# Reshaping a nanobody against a HEPN domain protein

The starting design is a nanobody that sits against a largely helical face of a HEPN domain-containing protein from Pararhodospirillum.

Target: MTLVVNETPGARKSRQQIYDGARGYHLRAEQFAQDNQRPSLIFNVGSVAIEHYLVALCAAHGRMPLNHTYTDLLETVEEVTTLPDSLADEIRALDRIFGLCSLEHYHHGTPEEEDAQTVLRLCRALHDLVPCPDPVPG

Starting nanobody: QVQLQESGGGLVQAGGSLRLSCAASGSISGVNEDGWYRQAPGKQRELVAVIFGPVISYADSVKGRFTISRDNAKNTVYLQMDSLRPEDTAVYYCNARRFLNPSVSYWGQGTQVTVSS

Backbone model:
Amino acid sequence: MTLVVNETPGARKSRQQIYDGARGYHLRAEQFAQDNQRPSLIFNVGSVAIEHYLVALCAAHGRMPLNHTYTDLLETVEEVTTLPDSLADEIRALDRIFGLCSLEHYHHGTPEEEDAQTVLRLCRALHDLVPCPDPVPG
Amino acid sequence: QVQLQESGGGLVQAGGSLRLSCAASGSISGVNEDGWYRQAPGKQRELVAVIFGPVISYADSVKGRFTISRDNAKNTVYLQMDSLRPEDTAVYYCNARRFLNPSVSYWGQGTQVTVSS
Repeated sequence: MTLVVNETPGARKSRQQIYDGARGYHLRAEQFAQDNQRPSLIFNVGSVAIEHYLVALCAAHGRMPLNHTYTDLLETVEEVTTLPDSLADEIRALDRIFGLCSLEHYHHGTPEEEDAQTVLRLCRALHDLVPCPDPVPG
Repeated sequence: QVQLQESGGGLVQAGGSLRLSCAASGSISGVNEDGWYRQAPGKQRELVAVIFGPVISYADSVKGRFTISRDNAKNTVYLQMDSLRPEDTAVYYCNARRFLNPSVSYWGQGTQVTVSS
């Protein structure tokens, strides 16, 4: 049974926009790190990138998650594909430790340098896993 | 060419509030990240707040007291500063830039905020 052979141009553009967003936030977090900005800023921007990478991964499999908490995102991703166990565990650990319940917020403690570097490493791992959509013509 | 003008600075007692405004004029196409920075005497300029896309982020020292917002119709970025402390004394600068492209970046002239104890 082939329910979706070719996605609509609107759906392909939406997937590309989500992927470009994830990539952009990831690269901006890298720039903040290169500028020696505070670990909490790098962590916050990189955490948004992780969220968007997970949404992009769901979208690549034709699935749009209902909620953007890491727990809900990871559940949705794991319904449509397989993540390396260590990667999924590390993302869950970030949410449990820092309370990353929404974009732009964390509820516990202030991230330190090693936390910021962890988020950047997770961004790079996710970048390697998320397929880059073909550009939408015009 | 984007031109940025800050306003709303001044002298205020500790615990008080100020609202900074940063009005943008000129050719604003291509700028899509806004920020507020501050520089206290003898200190390096530091990022206070940034807003772009869904991201709003604050320096740890101001979180919960300051709020950045944007009025797209007026091309104006605001910094609402509540519960001000003497440590917040600085020249505040707004910045508008192209996300990811450091070559497209514009700065205001700065507005002084002085918080007396």

The binder's CDR2 loop covers target Tyr25, Phe32, Val45 and Val48, while CDR3 lies along target Gly24, Leu27 and Arg28. In CDR1, binder Glu33 forms a salt bridge with that arginine. Numbering is sequential along each chain, and replacements are always in the binder. All structures and outcomes here are computed, not measured.

## Round 1: I56Y/S57V

Problem: In CDR2, Ile56 grazes target Glu104, and Ser57 grazes target Leu41 and Asn44. What do bulkier side chains do?

Solution: They are expected to hurt greatly. No reliable pose emerges, and such faint original contacts do not explain why.

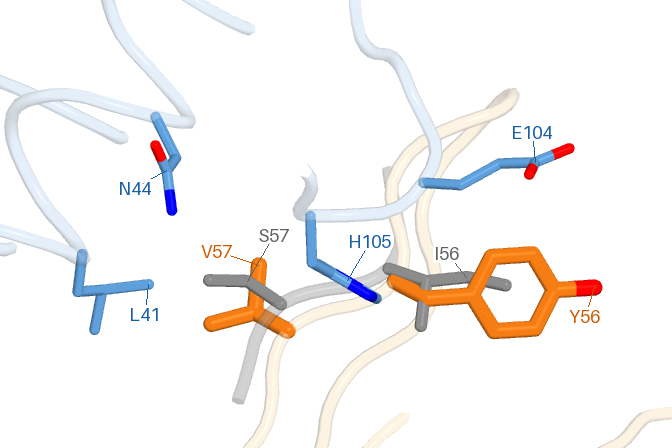
I56Y/S57V near target Leu41, Asn44 and Glu104, with old side chains gray, new ones orange and target residues blue. Throughout, dashed lines are the polar contacts of just the one model drawn; only those that persist from model to model count as bonds in the text.

## Round 2: P54L/V55L

Problem: Both CDR2 residues touch target Tyr25, and Val55 also meets target Val45 and Val48. Do leucines suit them?

Solution: Leucines are expected to hurt badly, leaving the binder's placement uncertain. This stretch may need compact side chains.

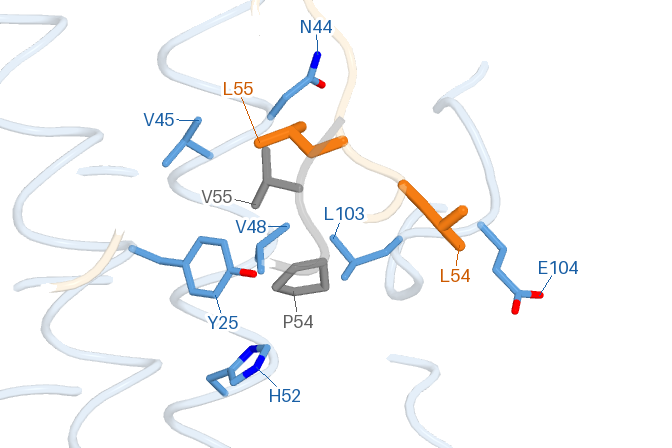
P54L/V55L near target Tyr25, Val45 and Val48.

## Round 3: V55K/S57R

Problem: Binder Val55 rests on target valines, and Ser57 skims target Leu41. What does positive charge do?

Solution: It is expected to hurt severely. The complex is poorly defined, perhaps because burying charge against hydrophobic residues is costly.

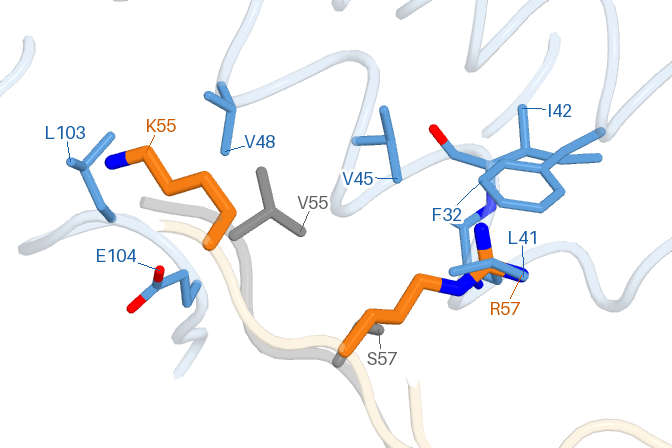
V55K/S57R laid onto the earlier pose, near target Leu41, Val45 and Val48.

## Round 4: E33Q/F52Y

Problem: Glu33 pairs with target Arg28, while CDR2's Phe52 contacts target Tyr25, Arg28, Phe32 and Val45. How do close chemical relatives fare?

Solution: Together they are expected to hurt greatly, and no dependable pose remains. The lost charge or a buried tyrosine hydroxyl could be responsible.

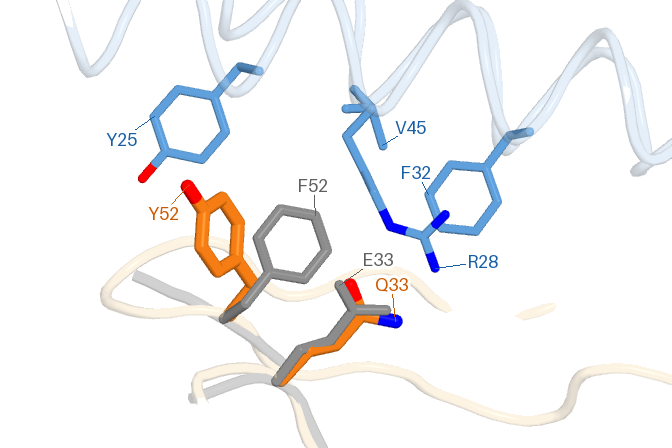
E33Q/F52Y laid onto the earlier pose, near target Tyr25, Arg28 and Phe32.

## Round 5: V50T/L100V

Problem: CDR2's Val50 brushes target Leu41. CDR3's Leu100 covers target Gly24, Leu27 and Arg28, with a backbone hydrogen bond to target Gln31. What follows from replacing both?

Solution: The pair is expected to hurt badly. Docking becomes uncertain, possibly through added polarity at 50 or branching near the backbone at 100.

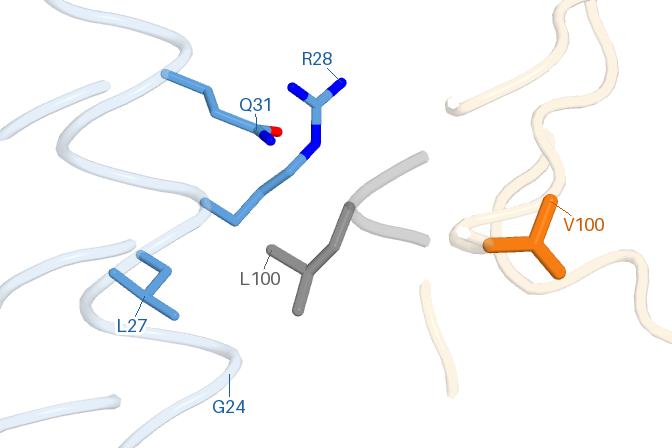
L100V laid onto the earlier pose, near target Leu27, Arg28 and Gln31.

## Round 6: G53F/L100N

Problem: CDR2's Gly53 grazes target Tyr25, and Leu100 lies against target Leu27 and its neighbors. What do a ring and an amide bring?

Solution: They are expected to help, and both carry forward. Phe53 makes a backbone hydrogen bond to target Tyr25, while Asn100 touches target Asp20 and hydrogen-bonds to its backbone. Binder Val55 gains target Asn44, and Phe52 loses target Phe32, suggesting that the whole interface resettles.

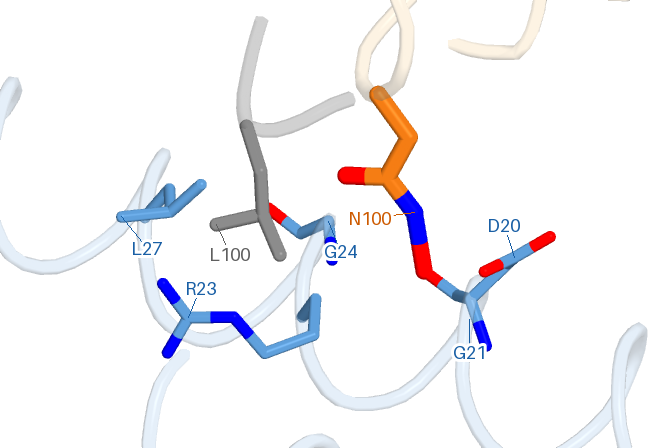
L100N near target Asp20 and Gly24, with the old binder laid onto the new pose.

## Round 7: I56M/F99Y

Problem: Ile56 skims target Glu104, and CDR3's Phe99 contacts target Gly24 and Arg28. Do methionine and tyrosine matter?

Solution: Little change is expected, so the best design so far stands. Met56 has no lasting contact, Tyr99 meets target Asp20, and binder Pro102 covers target Gly24, Leu27 and Arg28, probably an even trade.

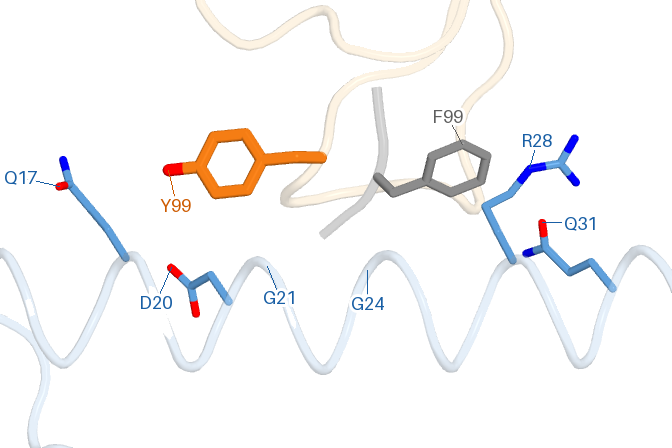
F99Y near target Asp20, Gly24 and Arg28.

## Round 8: V55K/S103N

Problem: Val55 sits against target Asn44 and Val45, while CDR3's Ser103 has no steady partner. How do lysine and asparagine fare?

Solution: They are expected to hurt severely, with no trustworthy pose. As in round 3, lysine at a largely hydrophobic site is the likely culprit, though it is never tested alone.

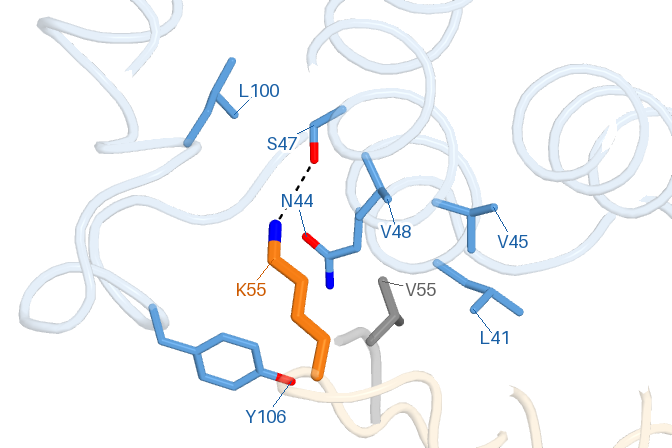
V55K near target Asn44, Val45 and Val48.

## Round 9: F52D/R97L

Problem: Phe52 contacts target Tyr25, Arg28 and Val45. CDR3's Arg97 meets target Arg28 despite their like charges, and hydrogen-bonds to target Gln31. What does shifting the charge do?

Solution: It is expected to hurt greatly, and placement becomes unreliable. Losing hydrophobic bulk at 52 may outweigh any relief from repulsion.

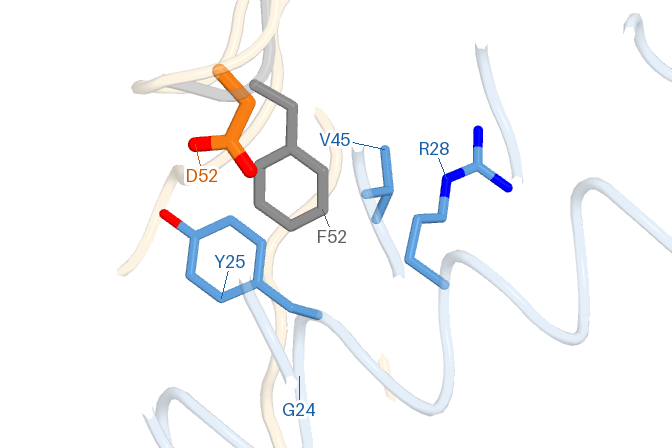
F52D laid onto the earlier pose, near target Tyr25, Arg28 and Val45.

## Round 10: S57V/S103G

Problem: Ser57 now leans on target Leu41, and binder Ser103 remains free. Do valine and glycine fit?

Solution: These replacements are expected to hurt badly, leaving no settled pose. Valine, shared with round 1, may suit position 57 poorly, although glycine could also loosen CDR3.

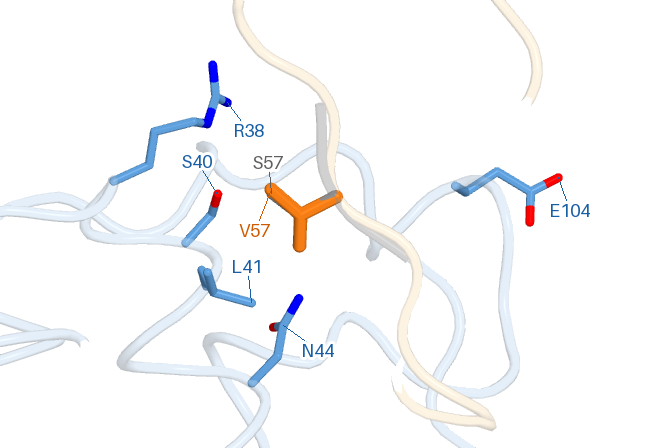
S57V near target Arg38, Ser40 and Leu41.

## Round 11: E33L/F99P

Problem: Glu33 pairs with target Arg28, and Phe99 touches target Gly24 and Arg28. What happens without the acid and the ring?

Solution: The effect is expected to be neutral, and neither replacement is kept. Leu33 loses steady contact, and Pro99 only grazes target Gly24 and Leu27. Binder Asp34 takes over the salt bridge, which probably compensates.

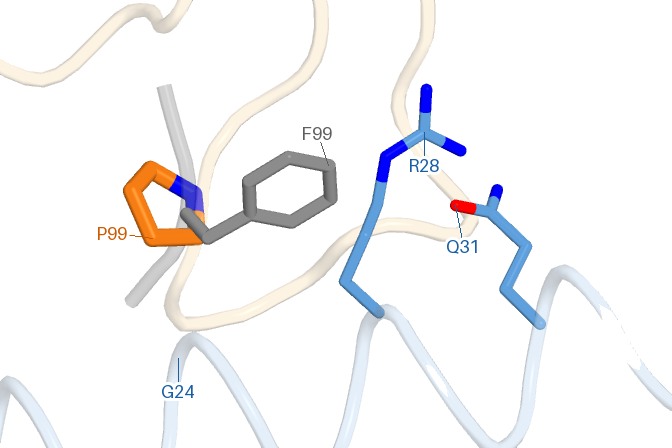
F99P near target Gly24, Arg28 and Gln31.

## Round 12: P54K/N100R

Problem: Pro54 now rests on target Val48, and Asn100 bonds to target Asp20's backbone. Do long, basic side chains suit these sites?

Solution: They are expected to hurt severely. No clear arrangement emerges, possibly because lysine sacrifices proline's rigidity and nonpolar fit.

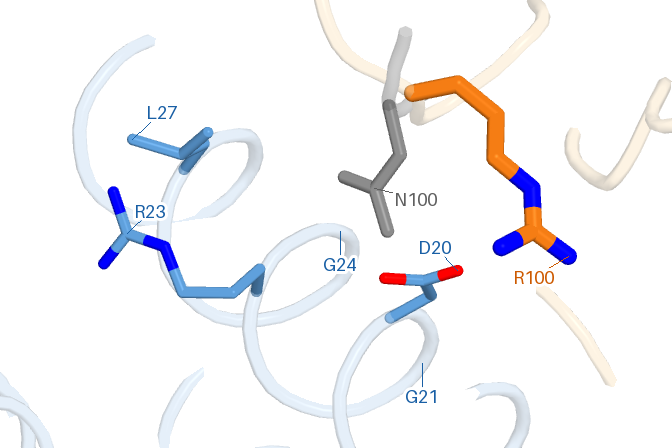
N100R laid onto the earlier pose, near target Asp20 and Arg23.

## Round 13: F52I/S57D

Problem: Phe52 covers target Tyr25, Arg28 and Val45, while Ser57 touches target Leu41. What do isoleucine and aspartate do?

Solution: The pair is expected to help and joins the best design so far. Ile52 retains those partners. Asp57 keeps target Leu41 and adds a salt bridge to target Arg38, a plausible source of the gain. Binder Phe99 also gains target Asp20, and Ser103 hydrogen-bonds to target Gln31.

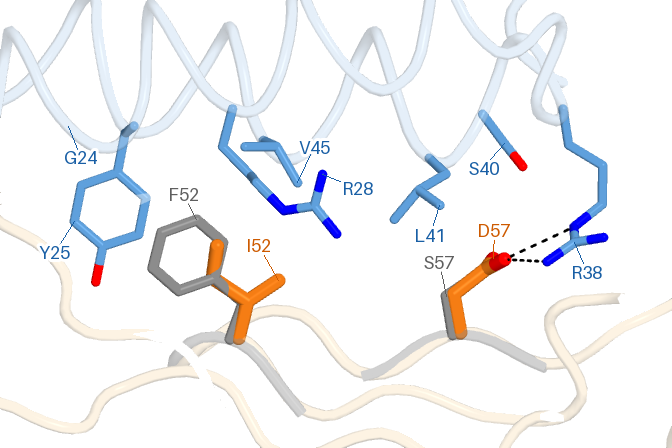
F52I/S57D near target Tyr25, Arg28, Arg38 and Leu41.

## Round 14: N100L/V104I

Problem: Neither Asn100 nor Val104 in CDR3 now holds a steady target contact. Does greater hydrophobicity matter?

Solution: No real difference is expected, and both replacements are dropped. Ile104 stays free, while Leu100 takes target Asp20 from binder Phe99, apparently just exchanging contacts.

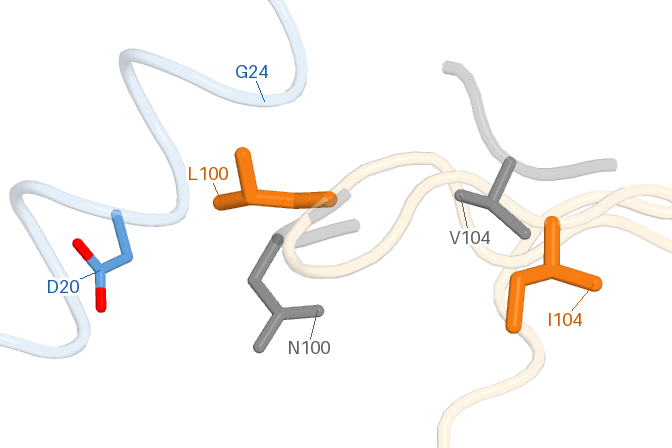
N100L/V104I with target Asp20 and Gly24.

## Round 15: P54L/A59I

Problem: In CDR2, Pro54 meets target Val48, and Ala59 brushes target Arg38. What does enlarging both do?

Solution: It is expected to hurt. Leu54 loses steady contact, and Ile59 still only brushes its partner. Despite gains elsewhere, binder Ile52 leaves target Tyr25 and Arg28, suggesting that proline helps position the loop.

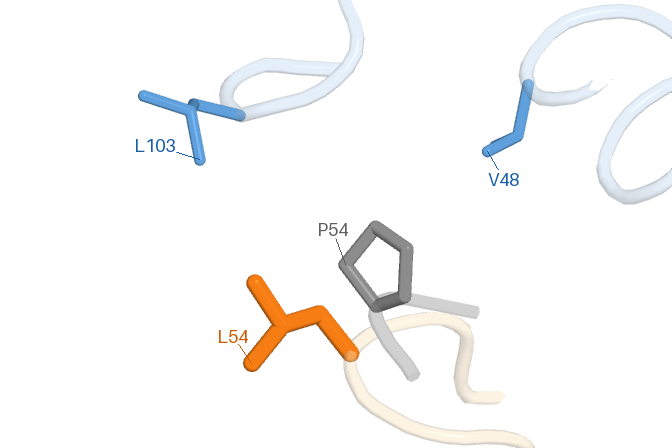
P54L near target Val48 and Leu103.

## Round 16: E33R/P102H

Problem: Binder Glu33 and Pro102 both touch target Arg28, the former through a salt bridge. How do arginine and histidine fare?

Solution: They are expected to hurt greatly, with no convincing pose. Unlike round 11's leucine, arginine may repel target Arg28, and histidine may reshape CDR3.

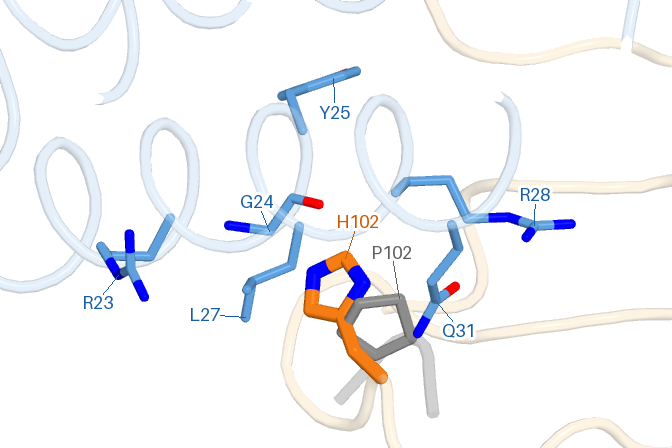
P102H laid onto the earlier pose, near target Leu27, Arg28 and Gln31.

## Round 17: P54M/V55F

Problem: Pro54 touches target Val48, and Val55 touches target Asn44 and Val45. Do larger hydrophobic residues fit?

Solution: They are expected to hurt. Met54 reaches target Leu103, and Phe55 meets target Asn44 and Val48. Target Tyr25 gains other contacts but loses binder Ile52 and the hydrogen bond from binder Phe53, so the bulk probably displaces CDR2.

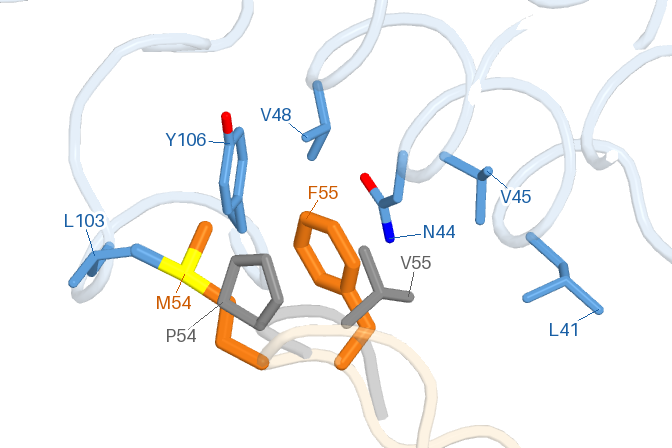
P54M/V55F near target Asn44, Val48 and Leu103.

## The design carrying F52I/G53F/S57D/L100N

The best design overall combines rounds 6 and 13. It is predicted to be far better than the start, with a confidently modelled interface.

Final nanobody: QVQLQESGGGLVQAGGSLRLSCAASGSISGVNEDGWYRQAPGKQRELVAVIIFPVIDYADSVKGRFTISRDNAKNTVYLQMDSLRPEDTAVYYCNARRFNNPSVSYWGQGTQVTVSS

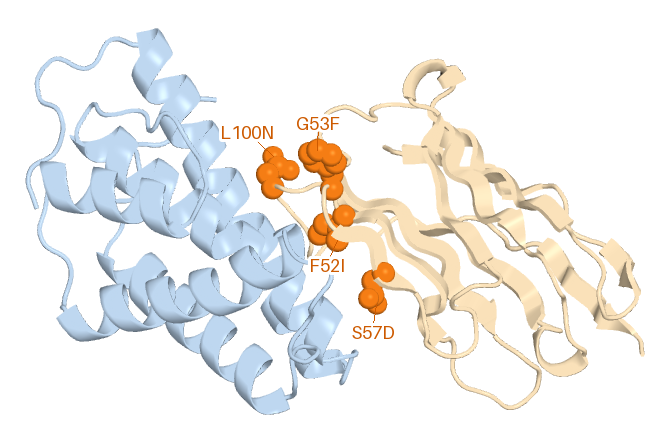
The final complex, target pale blue and binder pale orange, with the F52I/G53F/S57D/L100N side chains as orange spheres.

## What this target wants

Because replacements come in pairs, individual preferences are inferences. The predictions favor a hydrophobic CDR2 core, with Ile52, Pro54 and Val55 covering target Tyr25, Val45 and Val48, supported by binder Phe53's backbone hydrogen bond. They also favor acids facing the arginines: binder Asp57 for target Arg38, and binder Glu33, or possibly Asp34, for target Arg28. CDR3 positions 99 and 100 tolerate some variety.

The predictions disfavor larger or positive side chains at binder positions 54 and 55, aspartate or tyrosine at 52, valine or arginine at 57, and arginine at 33.